# Step Notes: A Nanobody Against a Conserved Domain Protein from Clostridiaceae

Target: conserved domain protein from Clostridiaceae (the chain shown may be one domain of it).

Target sequence: MLVTELVKKIDFNDSCVNKLVYANGTVILSIDLCMWKQREYQDGASELKEVTLRFLNSANYNWDSEKREEDIDYDTIIDITCKEGTVKIVLEDEDVSVLTFECNEVQVD

Starting nanobody: EVQLVESGGGLVQAGESLRLSCAASGSVSSKYVWGWYRQPPGKQREGVAAIMPRGSTYYAESVKGRFAISKANAKNTVYLQMNSLRPEDTAVYYCKVYQGSQEYWGQGTQVTVSS

Predicted starting complex, target first:
Amino acid sequence: MLVTELVKKIDFNDSCVNKLVYANGTVILSIDLCMWKQREYQDGASELKEVTLRFLNSANYNWDSEKREEDIDYDTIIDITCKEGTVKIVLEDEDVSVLTFECNEVQVD
Amino acid sequence: EVQLVESGGGLVQAGESLRLSCAASGSVSSKYVWGWYRQPPGKQREGVAAIMPRGSTYYAESVKGRFAISKANAKNTVYLQMNSLRPEDTAVYYCKVYQGSQEYWGQGTQVTVSS
Repeated sequence: MLVTELVKKIDFNDSCVNKLVYANGTVILSIDLCMWKQREYQDGASELKEVTLRFLNSANYNWDSEKREEDIDYDTIIDITCKEGTVKIVLEDEDVSVLTFECNEVQVD
Repeated sequence: EVQLVESGGGLVQAGESLRLSCAASGSVSSKYVWGWYRQPPGKQREGVAAIMPRGSTYYAESVKGRFAISKANAKNTVYLQMNSLRPEDTAVYYCKVYQGSQEYWGQGTQVTVSS
């Protein structure tokens, strides 16, 4: 799907990232999606959904943080935005981490 | 290991209020989500309210405007203030904490609202 479609469809605020990997031109995020935030959350459903995002054919990967990607430990997603083909992901654990890369296509598993 | 103990349940009349408490002991993480859930008679357990590590709160539509979740971090305790109670709020109320797939549940406290 298009990244622009993803960010309109899912509100990532208050979800968490478990793992971030950049390999073979793909940015891979493992996310615990906060179902309380989603408009269609139903009674009896799990409040947590594990989701993997695979941003295909990514370029200009930049991780701006005081910590390394492998040190991500349920960091809170502040926002995921896409503007002019640039994806920006803001994470917070004691400090802010900012991930940027160019990408138009994402797979959601 | 986390242990949760709910308290504050009881029998009340419609329109009255109750305040539930859930105290945690053990290794309480600052990254836990705290939630209140309820199981009405003969029905599945359902989410009532949650408070995120950063303080954001969420409510089931059926309780929005009537119930309020809060927490006291220094006491490792979460509260559910339940106002304008209705007979359909009758249920066993459970406290839960979770991070990812790791979760801990309390034993539950009965709330009964008579008309």

All structures here are computed, and each binding change is judged by how a structure prediction model scores the interface, not by a laboratory measurement. Residues are numbered sequentially along each chain shown.

## Step 1: M52E

In the event of M52E, affinity for the target will probably decrease, and by a large margin. Met52, in the nanobody's CDR2, packs against the target's Asp14 and Cys34. The model finds no reliable placement for Glu52. A likely reason is charge: the substitution swaps a neutral, greasy side chain for an acidic one beside an acidic target residue. The starting design stays the best design so far.

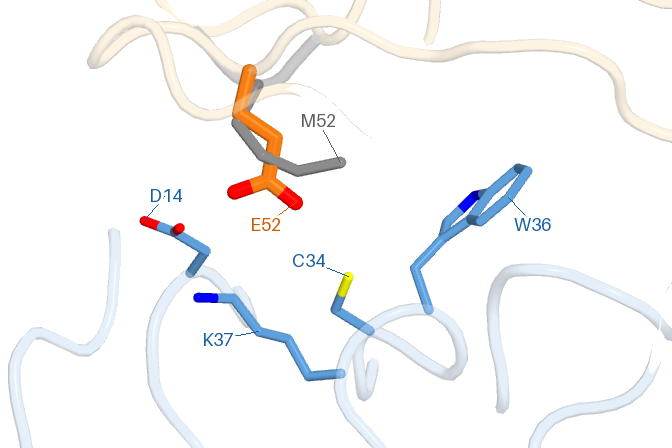
Close-up of M52E near target residues Asp14, Cys34, Trp36 and Lys37, with the old side chain gray, the new one orange and the target's residues blue. Only one of the repeated predictions is pictured each time, with dashes for its possible hydrogen bonds; the description keeps to bonds found in a majority of the models.

## Step 2: S56H

log: mut=S56H vs ref=the best design so far -> equivalent (predicted). Ser56, also in CDR2, makes a hydrogen bond to the target's Asp14. His56 keeps a hydrogen bond to Asp14 and adds packing against it. Both side chains are polar, which probably explains why the swap is tolerated, but the extra packing brings no predicted gain. The substitution is not carried forward.

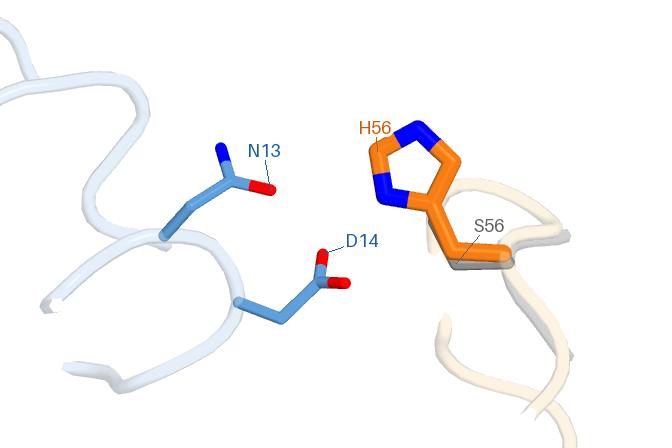
Close-up of S56H near target residues Asn13 and Asp14.

## Step 3: A50W + M52F + S56Y

A50W + M52F + S56Y is predicted to be strongly unfavorable for binding. Before the change, the binder's Ala50 packs on the target's Trp36, Met52 on Asp14 and Cys34, and Ser56 hydrogen-bonds to Asp14. With three larger aromatic side chains in CDR2, the model no longer places the binder with confidence. Crowding is a plausible cause, but the three substitutions came together and none can be singled out. The best design so far is unchanged.

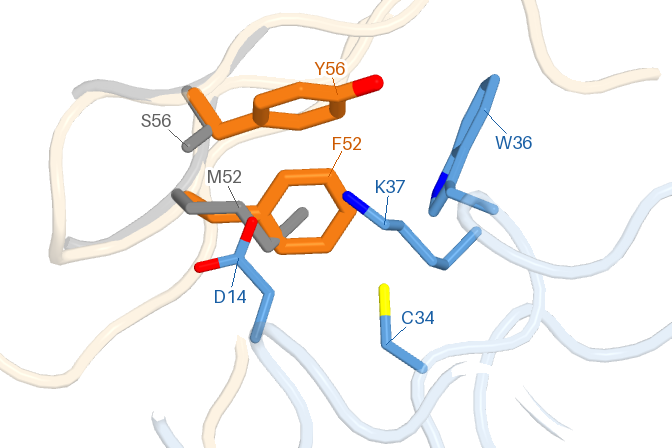
M52F and S56Y, with the variant laid onto the earlier design's pose, near target residues Asp14, Cys34, Trp36 and Lys37.

## Step 4: Y58L

In the event of Y58L, affinity for the target will probably decrease, again by a large margin. Tyr58 of CDR2 hydrogen-bonds to the target's Asp14 and packs on Trp36 and Lys37. Leu58 has neither a hydroxyl nor an aromatic ring, so it cannot replace that hydrogen bond, which probably contributes to the loss. Its own contacts cannot be read, because the predicted pose is unreliable. Tyr58 stays.

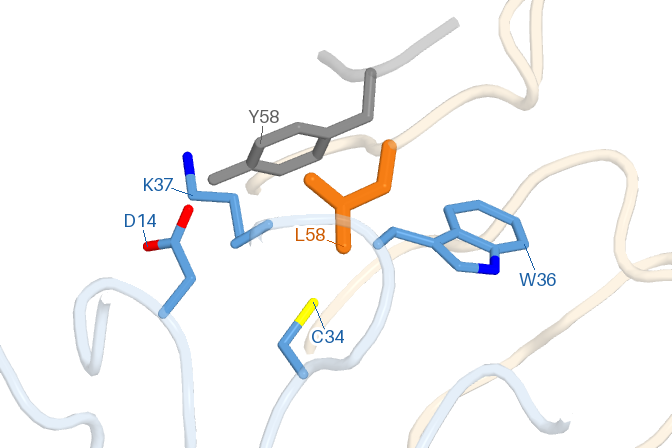
Close-up of Y58L near target residues Asp14, Cys34, Trp36 and Lys37.

## Step 5: A50P + Y98F + G100Y

log: mut=A50P+Y98F+G100Y vs ref=the best design so far -> equivalent (predicted). The contacts change far more than the ranking does. Pro50 still packs on the target's Trp36. In CDR3, residue 98 moves from packing on Glu47 to packing on Asp32 and Leu48. Gly100 had only grazed the target; Tyr100 packs on Asn18, Asp73 and Tyr74, and hydrogen-bonds to Asp73 and to the backbone of Tyr74. The whole pose shifts too, so gains and losses may cancel, and the step cannot separate them. None of the three is carried forward.

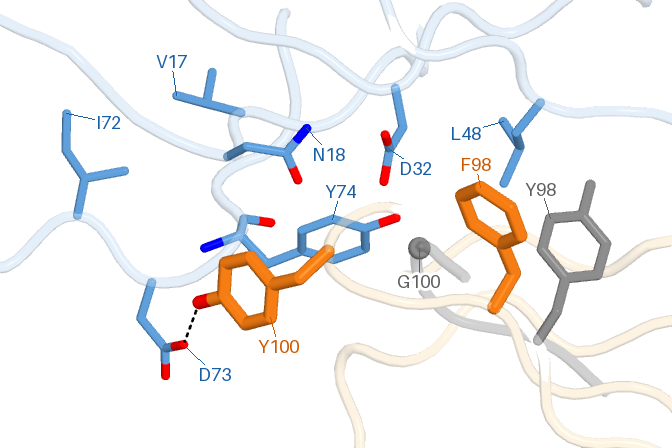
Close-up of Y98F and G100Y near target residues Val17, Asn18, Asp32, Leu48, Ile72, Asp73 and Tyr74.

## Step 6: A50W + Y58F + Y59L

A50W + Y58F + Y59L is predicted to be unfavorable for binding. Binder Ala50 and Tyr58 both pack on the target's Trp36, while Tyr59 only grazes it. Phe58 keeps the aromatic ring but lacks the hydroxyl, so its side chain cannot hydrogen-bond to Asp14 as Tyr58 does. That may contribute, though the substitutions are not separated and the new contacts are too uncertain to interpret. The best design so far stands.

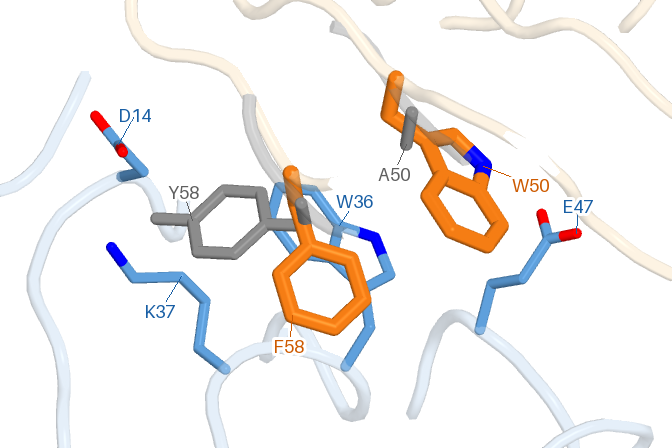
Close-up of A50W and Y58F near target residues Asp14, Trp36, Lys37 and Glu47.

## Step 7: K31G + R54S + S101E

In the event of K31G + R54S + S101E, affinity for the target will probably decrease by a large margin. Lys31 in CDR1 forms salt bridges with the target's Asp73 and Asp93, and Arg54 in CDR2 forms one with Glu92. Ser101 in CDR3 lies close to Leu48 and Glu50. The combination removes two positive charges and adds a negative one against an acidic surface, a likely but unseparated cause. No trustworthy pose emerges, and nothing is carried forward.

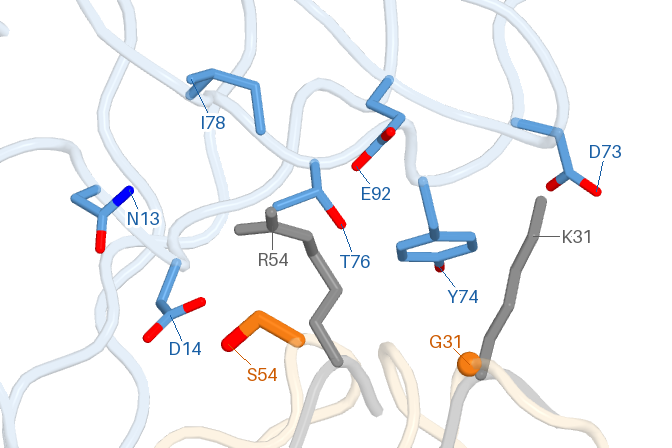
K31G and R54S, with the variant laid onto the earlier design's pose, near target residues Asn13, Asp14, Asp73, Tyr74, Thr76, Ile78 and Glu92.

## Step 8: M52L

log: mut=M52L vs ref=the best design so far -> worse (predicted). The change is mild, one greasy side chain for another, at the position that packs on the target's Asp14 and Cys34. Being hydrophobic is therefore apparently not enough here. Leu52's contacts are not predicted reliably, so they cannot say what methionine does better. Met52 stays.

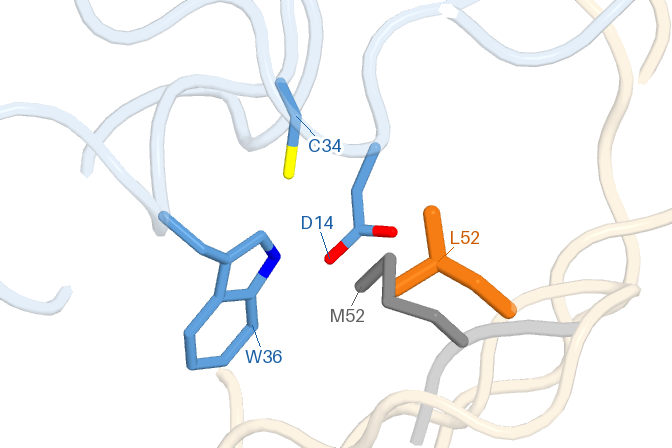
Close-up of M52L near target residues Asp14, Cys34 and Trp36.

## Step 9: Q99Y

Q99Y is predicted to be favorable for binding. Gln99 in CDR3 packs on the target's Tyr74. Tyr99 keeps that packing and adds a hydrogen bond to Asp73. An aromatic ring with a hydroxyl can do both jobs, which probably helps. Elsewhere, binder Glu61 and Ser62 gain hydrogen bonds to the target's Asp43, while Met52 loses its packing on Cys34. Q99Y is carried forward, giving a new best design so far.

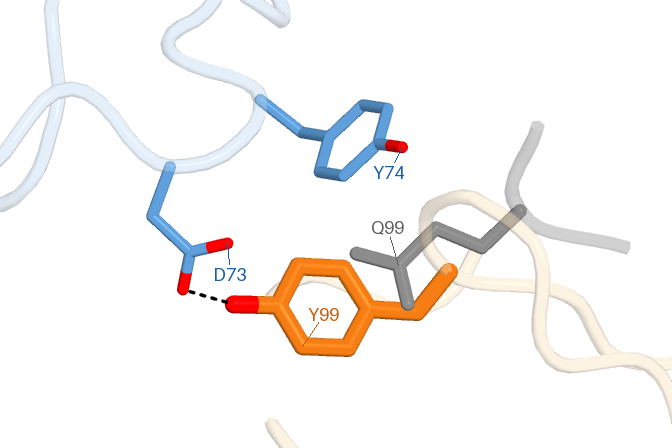
Close-up of Q99Y near target residues Asp73 and Tyr74.

## Step 10: Y98F

In the event of Y98F, affinity for the target will probably decrease by a large margin. In the best design so far, Tyr98 packs on the target's Leu48. The substitution removes only a hydroxyl, and no hydrogen bond from that group had been seen, so the contacts do not explain the size of the drop. Phe98 was tolerated in Step 5, alongside two other substitutions and a shifted pose. Tyr98 stays for now.

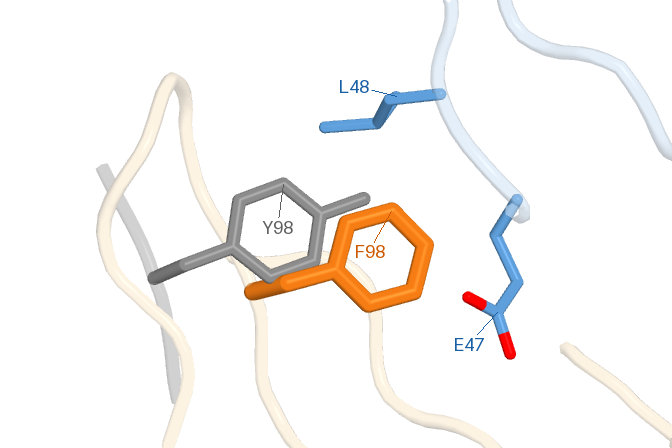
Close-up of Y98F near target residues Glu47 and Leu48.

## Step 11: A50F + S56T + Y58P

log: mut=A50F+S56T+Y58P vs ref=the best design so far -> much worse (predicted). Ser56 and Tyr58 both hydrogen-bond to the target's Asp14, and Ala50 and Tyr58 pack on Trp36. Pro58 has neither a hydroxyl nor an aromatic ring, so it cannot stand in for tyrosine. That is a probable contributor, but Phe50 and Thr56 changed at the same time, and none of the new contacts is dependable. The best design so far is kept.

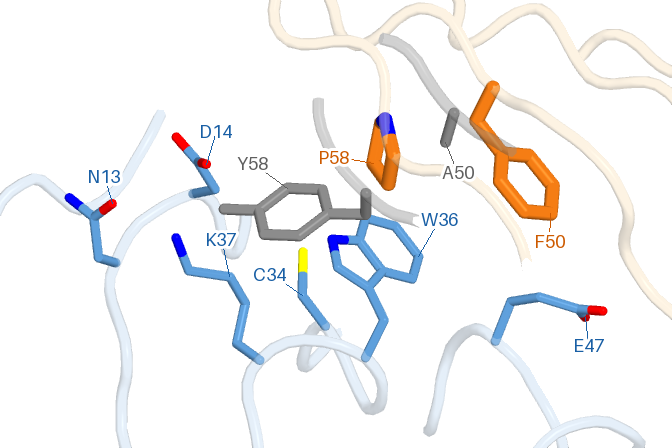
Close-up of A50F and Y58P near target residues Asn13, Asp14, Cys34, Trp36, Lys37 and Glu47.

## Step 12: E103D

E103D is predicted to be unfavorable for binding. Neither Glu103 nor Asp103 holds a steady contact with the target, and both are acidic. The visible differences are elsewhere: binder Glu61 and Ser62 lose their hydrogen bonds to the target's Asp43, and binder Glu46 ends up near that same acidic residue. How a change at position 103 leads to this is not clear from the contacts. Glu103 stays.

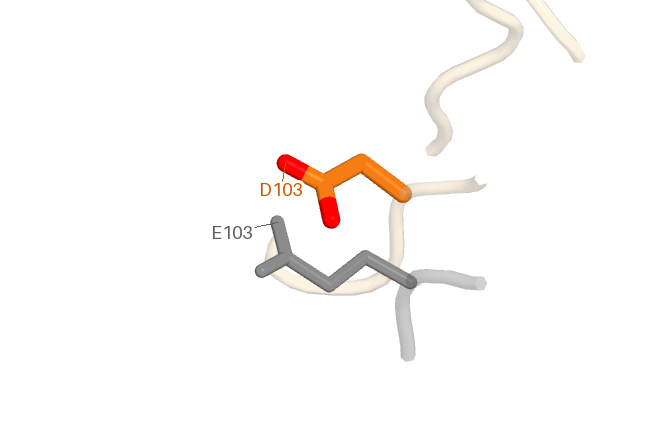
Close-up of E103D, where no target residue is close enough to be drawn.

## Step 13: K96L + Y98K + Y99I

In the event of K96L + Y98K + Y99I, affinity for the target will probably decrease. Leu96 loses the salt bridge that Lys96 made with the target's Glu47. Ile99 still packs on Tyr74 but loses the hydrogen bond to Asp73. Lys98 keeps packing on Leu48 and gains hydrogen bonds to Ser46 and to the backbone of Leu48. The polar contacts lost at 96 and 99 probably outweigh that gain, though the three changes are not separated. None is carried forward.

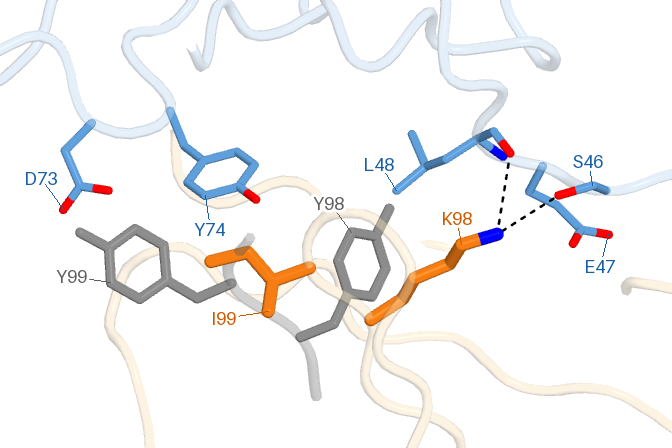
Close-up of Y98K and Y99I near target residues Ser46, Glu47, Leu48, Asp73 and Tyr74.

## Step 14: Y32L + P53L + Y98R

log: mut=Y32L+P53L+Y98R vs ref=the best design so far -> much better (predicted). Arg98 packs on the target's Asp32 and Leu48 and forms salt bridges with Asp32 and Glu50. Leu53, replacing a proline without steady contact, packs on Cys16 and Tyr74. Position 32 touches nothing steadily before or after. The pose shifts, and Tyr58 gives up its hydrogen bond to Asp14. Opposite charges at 98 are a likely benefit, but this step alone cannot divide the credit. All three substitutions are carried forward.

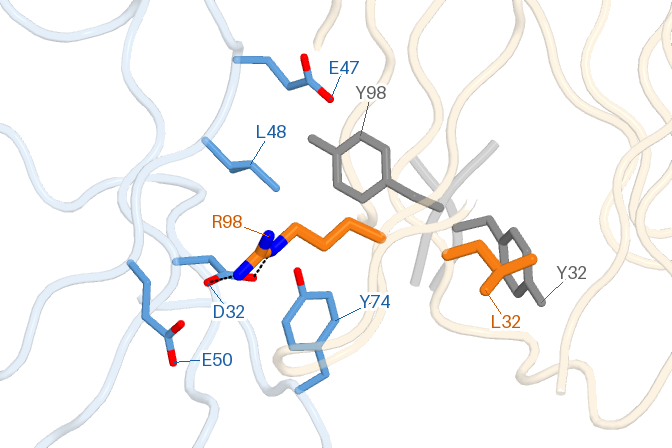
Close-up of Y32L and Y98R near target residues Asp32, Glu47, Leu48, Glu50 and Tyr74.

## Step 15: R98E

R98E is predicted to be strongly unfavorable for binding. Glu98 still packs on the target's Leu48, but both salt bridges are gone and its negative charge now sits close to Asp32. Like charges repel, which probably accounts for much of the drop. Tyr58 regains its hydrogen bond to Asp14, without rescuing the ranking. Arg98 stays.

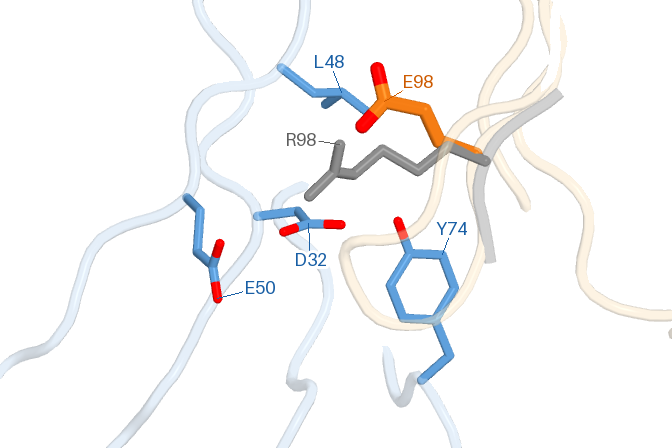
Close-up of R98E near target residues Asp32, Leu48, Glu50 and Tyr74.

## Step 16: L53A

In the event of L53A, affinity for the target will probably decrease by a large margin. Leu53 packs on the target's Cys16 and Tyr74; Ala53 makes only slight contact with Thr76. The smaller side chain probably leaves too little hydrophobic surface to replace that packing. With 53 tested alone, the leucine appears to matter in this design. It stays.

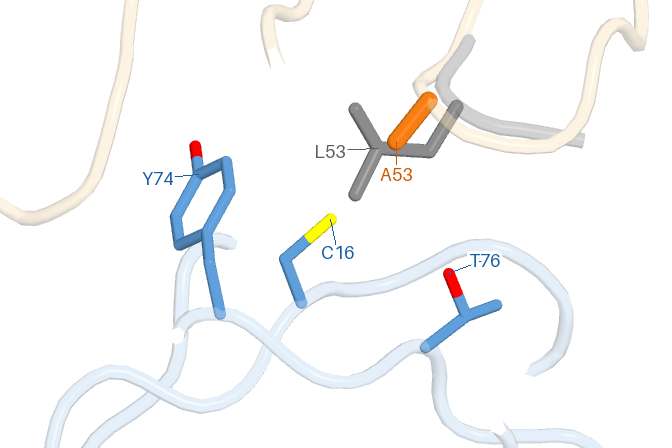
Close-up of L53A near target residues Cys16, Tyr74 and Thr76.

## Step 17: G100R

log: mut=G100R vs ref=the best design so far -> better (predicted). Gly100 has only marginal contact with the target. Arg100 packs on Tyr74 and hydrogen-bonds to the backbone of Asn18, and neighboring Ser101 gains hydrogen bonds to Asn18 and Asp32. Arg98 loses its salt bridge with Glu50, but the one with Asp32 remains. A long, polar side chain where there was none probably explains the gain. G100R is carried forward.

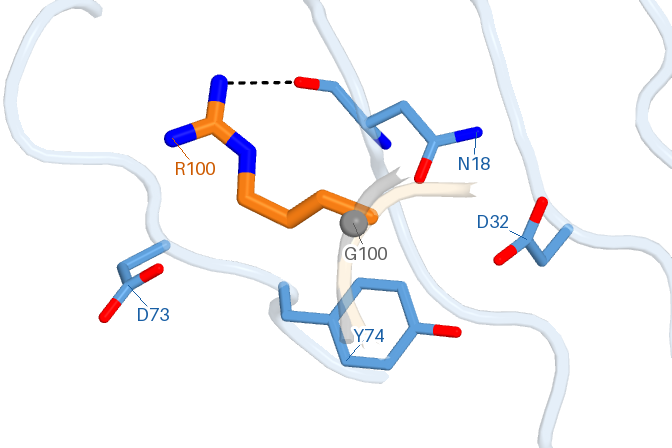
Close-up of G100R near target residues Asn18, Asp32, Asp73 and Tyr74.

## Step 18: R100K

R100K is predicted to be neutral for binding. Lys100 keeps the packing on the target's Tyr74 and exchanges the hydrogen bond to Asn18's backbone for a salt bridge with Asp73. Both side chains are long and positively charged, so either probably suits this acidic neighborhood. Arg100 is retained.

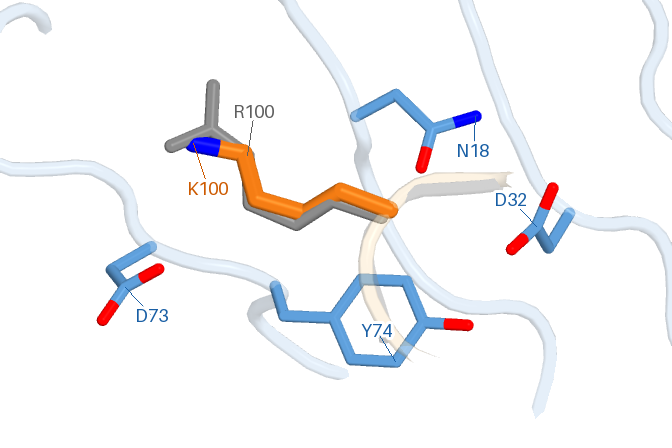
Close-up of R100K near target residues Asn18, Asp32, Asp73 and Tyr74.

## Step 19: R54M

In the event of R54M, affinity for the target will probably decrease. Arg54 packs on the target's Thr76 and Ile78 and forms a salt bridge with Glu92. Met54 still packs, on Thr76 and Glu92, but has no charge to pair with the glutamate, a likely reason for the loss. Tyr58 regains its hydrogen bond to Asp14 but loses contacts with Tyr41 and Asp43. Arg54 stays.

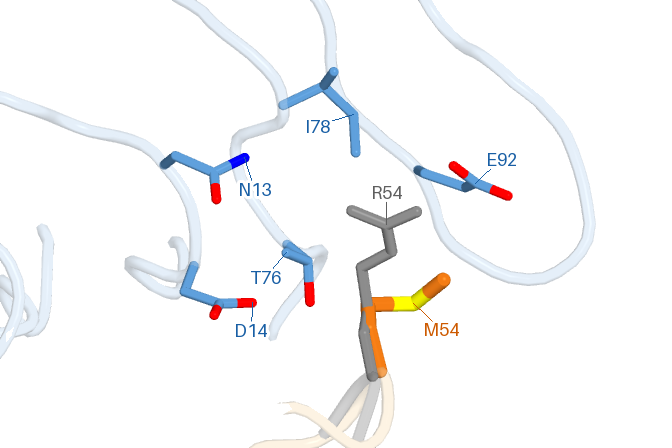
Close-up of R54M near target residues Asn13, Asp14, Thr76, Ile78 and Glu92.

## The best design overall

The overall best is the design from Step 17, which carries Y32L + P53L + Y98R + Q99Y + G100R. It is predicted to bind far better than the starting nanobody.

Final sequence: EVQLVESGGGLVQAGESLRLSCAASGSVSSKLVWGWYRQPPGKQREGVAAIMLRGSTYYAESVKGRFAISKANAKNTVYLQMNSLRPEDTAVYYCKVRYRSQEYWGQGTQVTVSS

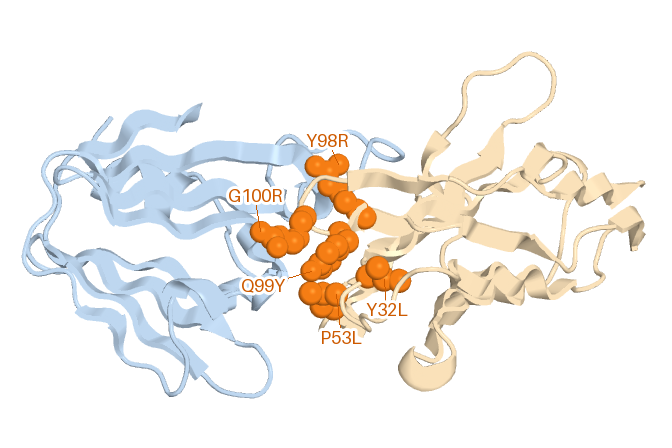
The whole final complex, with the target pale blue, the binder pale orange and the side chains that differ from the start shown as orange spheres.

## What this target wants from a binder

The predictions favor positive charge facing the target's acidic residues. Arg98 pairs with Asp32, and reversing its charge is costly. Arg54 pairs with Glu92, and an uncharged methionine does worse. At 100, arginine and lysine rank alike, both with more reach than glycine. Lys31 and Lys96 also form salt bridges, but they were replaced only in combinations, so their individual worth is less certain.

Between the charges, the predictions favor well-fitted packing. Leu53 covers Cys16 and Tyr74, and trimming it to alanine is costly. Met52 outranks both leucine and glutamate. Tyrosine suits 99, where it combines packing on Tyr74 with a hydrogen bond to Asp73. Tyrosine also suits 58, where leucine alone fails, and phenylalanine and proline appear only in combinations that rank worse. Position 56 accepts serine or histidine.

The predictions advise against acidic side chains at 52 and 98. Bulky aromatics at 50 appear only in losing combinations, so caution there is reasonable but unproven. The value of Leu32 is untested on its own, and the preference for Glu103 over aspartate remains unexplained.